The starting design is an 89-residue minibinder against bacterial 6-phospho-beta-glucosidase A.

Target sequence, possibly a single domain of the enzyme: MAAFPHNFLWGAATAAYQVEGGHDADGKGPSIWDIYSHLPGTTFEGTTGDIAVDHYHRFREDVALMAEMGLQSYRFSISWPRLLPAGRGKVNEAGVQFYSDLIDELLAHNIEPMITLYHWDLPQALQDEGGWEARTTAEAFAEYARLCYARFGSRVKLWATFNETIVFIGHGYINGLHPPAVRDPARAIQACHHVFIAHALAVKAFREMAVAGEIGFVNVLQPHTPLTDSEADIKATELADAIHTHWLYDPVLKGTYPADLLAQTQALWGYLALLQATTRCSVTTAATLSV

Starting binder sequence: GIEGKDATINIKIQLYIFILSKDKTPRPIILLDLFDKKKGPLYSFFLMTKDFELAEEIVEILEKELKKKTLEESIEYLRENFFSSSYSF

The two are predicted to dock like this:
């Protein structure tokens, strides 16, 4: 038996679309995944079999299971269109109440909530206006984030803005496997830029509202491995690692991304096209294959 | 991914980074997914720590241990060695 240090947090992790059900319950607006999910092969990664498919109605049973297992935390995402059915403006109070009740239930069992603001389920109303390719979506995200901070910030101390930006941009805009099912690197770069703006605006709002706790972003760690030992594949891997480190993380880490966008857009376009054509990330590739 | 001892169960372990905006400190996250080829996803667990070397060691341990176990054995292993551990930021 290995005695592990006391310096870690164990929990369950879910994405709203994958576990909540109730896709049109109590005033929820549709998401792009609600529209897309009827296509074969669209199963989300990270879904759990012991968390009920209808988490929206059965969350107390699911929390009781987490407590029985001894889990110390629960990372869940909020369905943006459950709170703001059109992506902005009118608040759906029933959706707010669901997440408020979930948070209270977790705390009653000494389970630490961790909120992910965005796990791929963009409100369809915002997609209809351009989705992540429009700057107005980034502004709407900031409004949504402020709502979450106002309603949940006193009880939730751990926040992530985005889950796996490179994945939902890559699958949504490069290879077309996720909604909006685009295959256009130039559009992918534009969408990714607005996601970075949205992150920056949400972090700014978090600080302005003096929310207690911590906020950050989550992305998959992708140590790139050459497809072959060829010199071309090795060079492609080195470029992908450099881009991943400097162009996808540096704007968020340094807080300067919009000022450098034009130069980085051209490099990022090359990186995304190259990643699609030549590079395999063993961790990400394994996740895709297990569906 | 890693197939468990039962051929109908797939195990996927992914390493993520949670980057805090305040001080840019990276915190590794291990995501552990257990899948059934017929039923689909069964469990999704995460572990977050402040220590990358610990996270890498845990990934190696999980890969070695869980590939030798059935689903039930894997859950019991996780309960005994991970779920009861204390958390500290």

Two binder strands pair with the target through backbone hydrogen bonds. The first strand, around residues 15–20, runs along target Phe217 to Leu221, while the third, around residues 43–49, follows target Leu9 to Ala13. Two binder helices cover a hydrophobic patch that includes target Phe4, Phe8 and Trp10. All structures and outcomes here are computed predictions, untested by experiment. Each mutant is made from, and compared with, the incumbent, meaning the best design so far.

## Mutant 1: Arg79Lys

Binder Arg79, in the second helix, only grazes target Glu68 and Met69. When it comes to Arg79Lys, predicted binding stays where it was. Lysine keeps the positive charge and the same marginal contacts, which probably explains the tie. The starting design remains the incumbent.

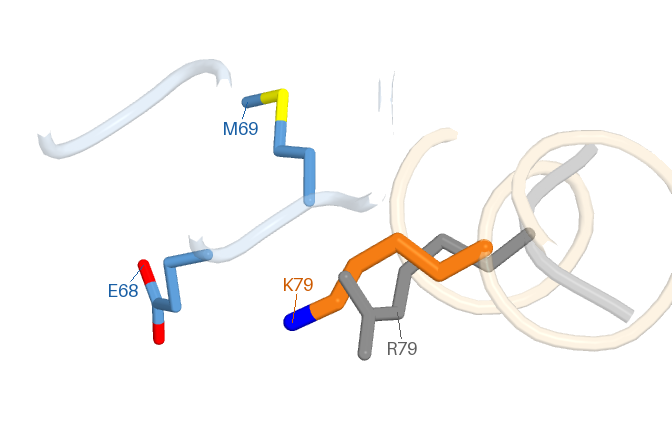
Arg79Lys beside target Glu68 and Met69, with the old side chain gray, the new one orange and target residues blue. The close-ups each come from a single predicted structure, whose polar contacts are dashed; the text follows the consensus of the predictions, so the two can differ.

## Mutant 2: Ile61Leu

Binder Ile61, in the first helix, rests against target Phe4. Computed affinity following Ile61Leu turns out unchanged. Leucine meets the same ring, suggesting that either hydrophobic shape serves here. The swap is not kept.

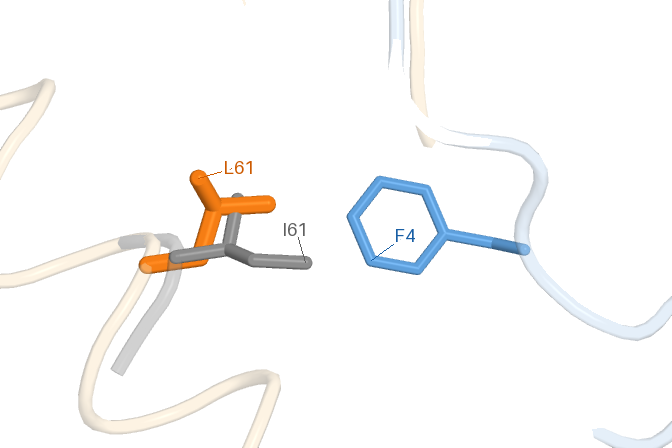
Ile61Leu next to target Phe4.

## Mutant 3: Leu20Ala+Ile75Ser

Binder Leu20, in the first strand, lies against target Glu214, while Ile75 in the second helix brushes target Met69. For this binder, Leu20Ala+Ile75Ser is predicted to hinder binding. Ala20 only skims target Ile215 and Gly216, and Ser75 has no stable target contact. The binder shifts, and its Phe18 loses target Trp159 and Ala160. Reduced hydrophobic bulk at either position could be responsible, and both swaps are dropped.

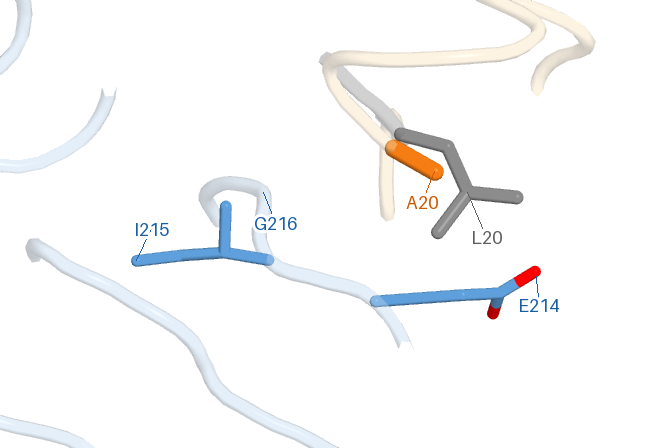
Leu20Ala with target Glu214, Ile215 and Gly216.

## Mutant 4: Phe45Ala+Ile75Met

Binder Phe45, in the third strand, sits among target Trp10, Met69 and Leu71, whereas binder Ile75 hardly reaches Met69. With Phe45Ala+Ile75Met, the modelled interaction is severely undermined. The binder can no longer be placed reliably, so new contacts cannot be assigned. Leaving only a methyl group in a hydrophobic cluster is a plausible cause, although Met75 may contribute. The incumbent stands.

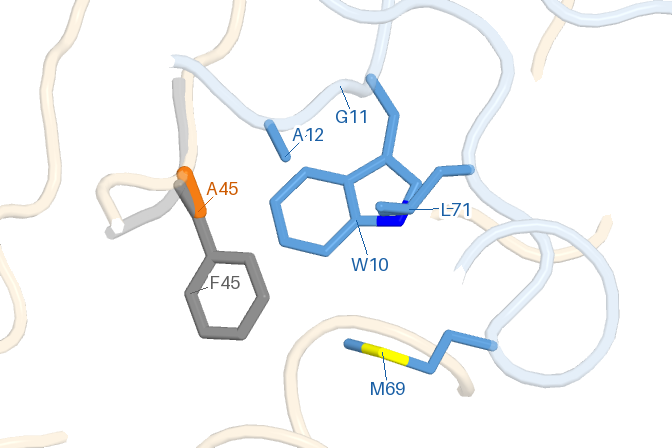
Phe45Ala with target Trp10, Met69 and Leu71 among the residues drawn.

## Mutant 5: Tyr16Gln

Binder Tyr16, in the first strand, hydrogen-bonds to target Glu164 and lies against it and target Val218, Asn219 and Val220. What happens to predicted binding with Tyr16Gln is that it goes up. Gln16 hydrogen-bonds to target Arg75, Asn163 and Glu164 while still touching Val218. Elsewhere, binder Tyr43 trades target Met69 for Thr14, Val19 and His55. A smaller amide, able both to donate and to accept hydrogen bonds, seems to suit this polar site better than an aromatic ring. This mutant becomes the incumbent.

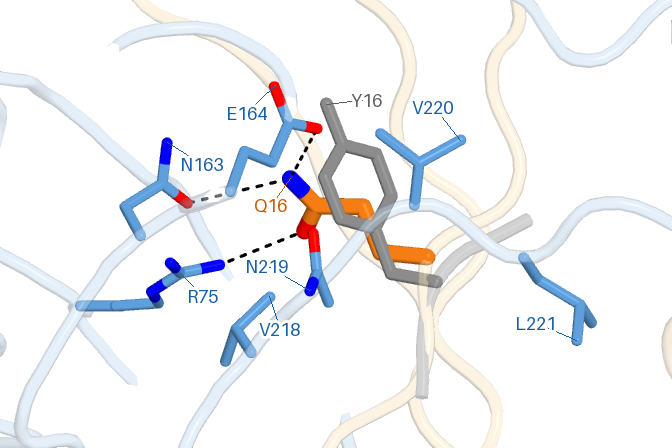
Tyr16Gln with target Arg75, Asn163, Glu164 and Val218 to Leu221.

## Mutant 6: Gln16Tyr+Ile17Leu

Binder Gln16 holds those polar contacts, while neighbouring Ile17 pairs with the backbone of target Asn219 and touches target Leu221 and Tyr249. Carrying Gln16Tyr+Ile17Leu, the binder is impaired in predicted binding relative to the incumbent. Leu17 preserves the isoleucine's contacts, but Tyr16 gives up the bonds to target Arg75 and Asn163. Given the previous mutant, the return of tyrosine is the likelier cause. Neither swap is kept.

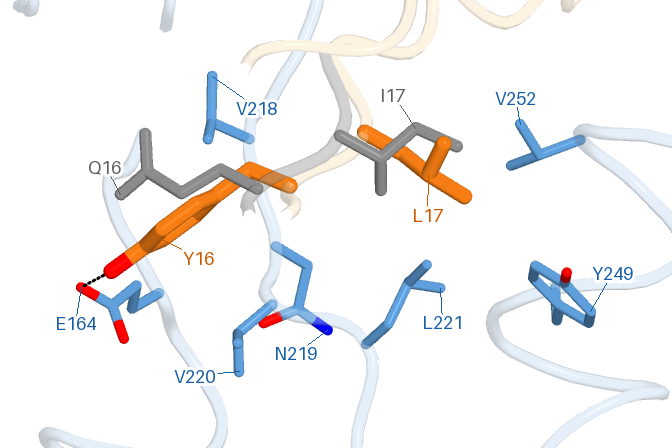
Gln16Tyr+Ile17Leu with target Glu164, Val218 to Leu221, Tyr249 and Val252.

## Mutant 7: Gln16Asn+Phe45Leu

Binder Gln16 bonds to target Arg75, Asn163 and Glu164, and binder Phe45 occupies the cluster around target Trp10. When it comes to Gln16Asn+Phe45Leu, expected binding stays about level. Asn16 retains target Glu164 and Val218, while Leu45 lightly touches target Gly11, Ala12, Met69 and Leu71. Glutamine's extra hydrogen bonds may therefore matter less than having a compact polar residue, and leucine may supply enough bulk at position 45. The two effects could also offset each other. The incumbent is retained.

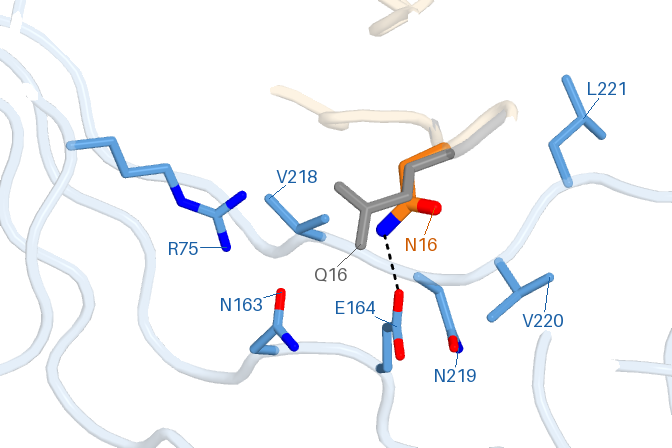
Gln16Asn with target Arg75, Asn163, Glu164 and Val218 to Leu221.

## Mutant 8: Ile17Val

Binder Ile17 pairs with target Asn219 and leans on target Leu221 and Tyr249. Predicted affinity following Ile17Val turns out much the same. Valine keeps all these contacts and, being beta-branched like isoleucine, probably supports the strand equally well. The swap is not carried forward.

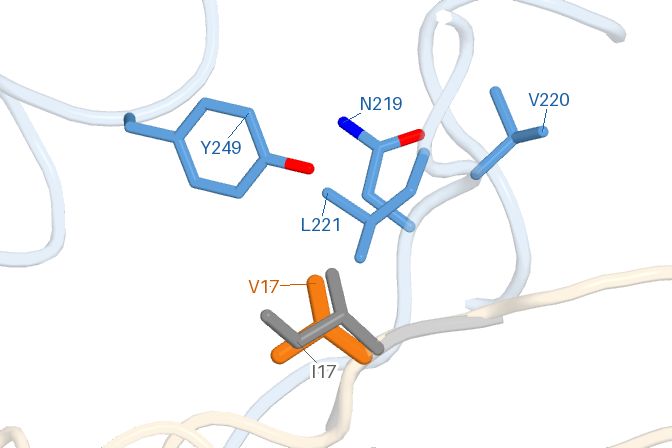
Ile17Val with target Asn219, Val220, Leu221 and Tyr249.

## Mutant 9: Ile19Val

Binder Ile19, in the first strand, pairs with the backbone of target Phe217 and touches both that residue and target Tyr249. For this binder, Ile19Val is modelled as binding-neutral. The valine keeps Phe217 and meets target Leu253 instead of Tyr249. Preserved strand pairing likely accounts for the tolerance, and the incumbent stays.

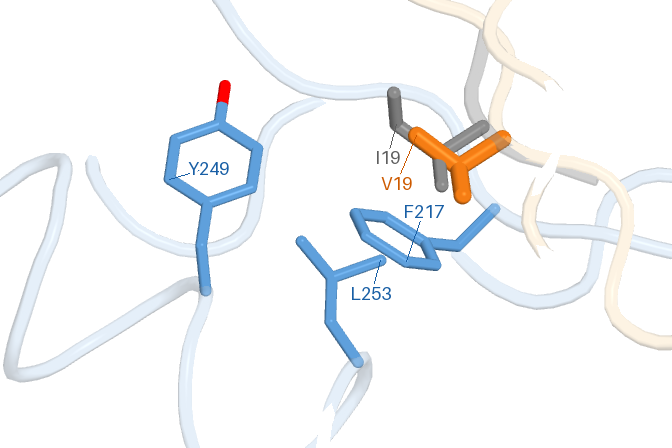
Ile19Val with target Phe217, Tyr249 and Leu253.

## Mutant 10: Phe52Met+Tyr77Arg

In the incumbent, Phe52 of the first helix contacts target Leu221, and Tyr77 of the second contacts target Phe4. Due to Phe52Met+Tyr77Arg, the computed interaction is undermined. Neither new residue keeps a lasting hold on the target, the binder moves, and its Ile58 also loses target Phe4. Lost aromatic packing is a reasonable explanation, but the cost cannot be divided between the swaps. Both are discarded.

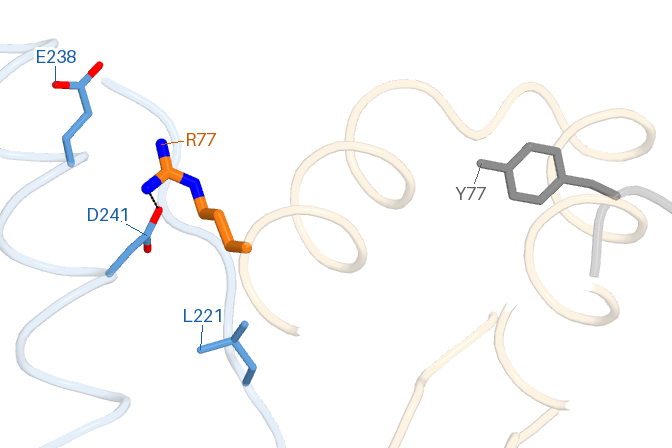
Tyr77Arg, with the old binder overlaid on the new pose and target Leu221, Glu238 and Asp241 drawn.

## Mutant 11: Ser21Ala+Leu47Met

Binder Ser21, in the loop after the first strand, touches target Val203 and Ile215 and hydrogen-bonds to target Arg207 and Ile215. Binder Leu47, in the third strand, lies on target Phe8 and Trp10. With Ser21Ala+Leu47Met, predicted binding goes up.

Ala21 keeps the packing and the backbone pairing with Ile215 but loses the other hydrogen bonds, while Met47 meets the same two rings. The pose shifts, so that binder Arg27 regains a salt bridge to target Glu214 present at the start, and binder Ile29 reaches target Val218. Alanine may suit its nonpolar neighbours, or flexible methionine may fit the rings better, but neither swap is tested alone. Both enter the new incumbent.

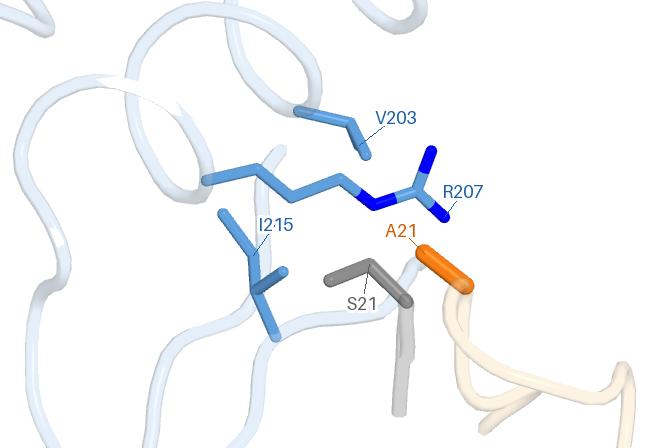
Ser21Ala with target Val203, Arg207 and Ile215.

## Mutant 12: Ile17Val+Ile30Val

Binder Ile17 now makes only its backbone bond to target Asn219, and Ile30, in the second strand, has no consistent target partner. Carrying Ile17Val+Ile30Val, the binder is essentially unchanged in predicted binding. Val17 keeps the bond and adds target Tyr249, while Val30 stays unengaged. The trimmed methyl groups appear dispensable, and the incumbent holds.

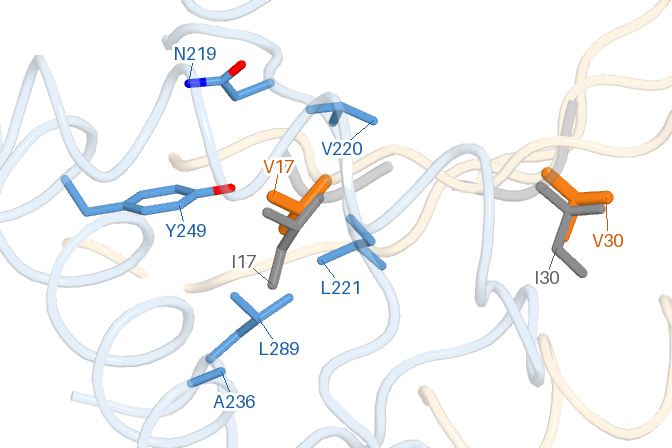
Ile17Val+Ile30Val with target Asn219 to Leu221, Ala236, Tyr249 and Leu289.

## Mutant 13: Lys24Asn+Ser86Asp

In the incumbent, Lys24 of the second strand makes no persistent target contact, and loop residue Ser86 bonds through its backbone to target Gln72. When it comes to Lys24Asn+Ser86Asp, modelled binding stays where it was. The pose shifts, Asn24 remains unengaged and Asp86 merely brushes Gln72, suggesting that both positions are peripheral. Neither swap is adopted.

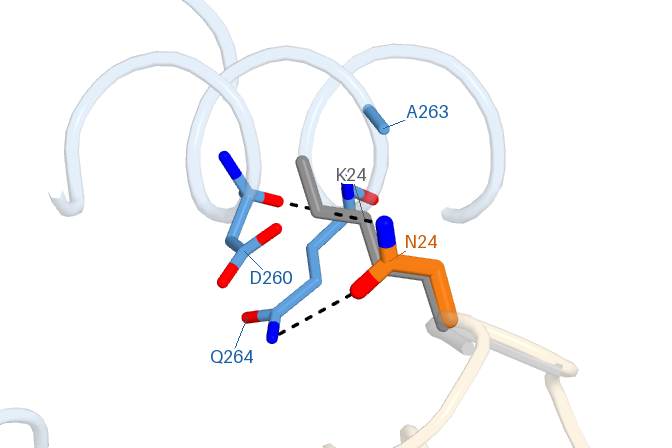
Lys24Asn, with the old binder overlaid on the new pose and target Asp260, Ala263 and Gln264 drawn.

## Mutant 14: Ile17Val

Binder Ile17, paired with target Asn219, is now swapped alone in the current incumbent. Computed affinity following Ile17Val turns out unchanged. Val17 again adds target Tyr249, and binder Phe18 recovers target Trp159, without evident benefit. Backbone pairing seems to be this position's main contribution, and the swap is not kept.

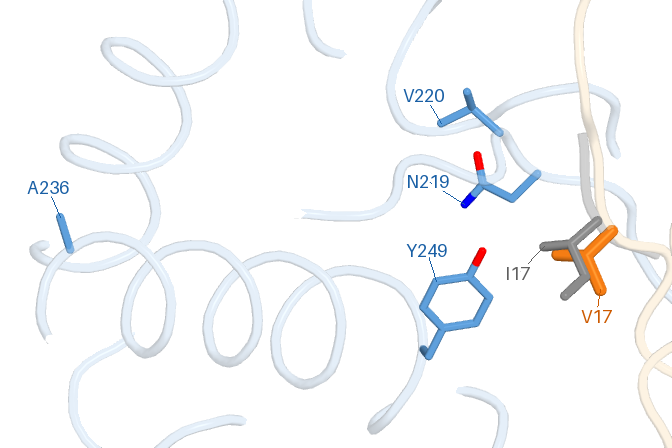
Ile17Val with target Asn219, Val220, Ala236 and Tyr249.

## The resulting design

The best design overall is mutant 11, carrying Tyr16Gln+Ser21Ala+Leu47Met. Its predicted binding is far better than that of the start, and its interface is modelled with confidence.

Final binder sequence: GIEGKDATINIKIQLQIFILAKDKTPRPIILLDLFDKKKGPLYSFFMMTKDFELAEEIVEILEKELKKKTLEESIEYLRENFFSSSYSF

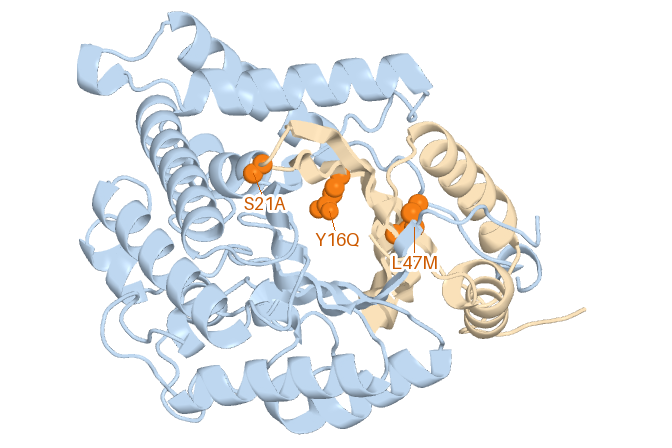
The whole final complex, with the target pale blue, the binder pale orange and side chains that differ from the start as orange spheres.

For this target, the predictions favor a binder that pairs two strands with the target backbone, through binder positions 15, 17, 19 and 21 and positions 44, 46 and 48. Hydrophobic side chains surround this pairing, notably binder Phe18, Phe45, Phe46, Phe82 and Phe83. The clearest preference is for a compact polar amide at binder position 16, facing target Glu164. Ala21 and Met47 are favored as a pair, and positions 17 and 19 accept either isoleucine or valine.

The predictions argue against tyrosine at position 16. Less certainly, because the swaps come in pairs, they also argue against cutting binder Leu20 or Phe45 down to alanine, replacing Ile75, or removing the aromatic rings at positions 52 and 77.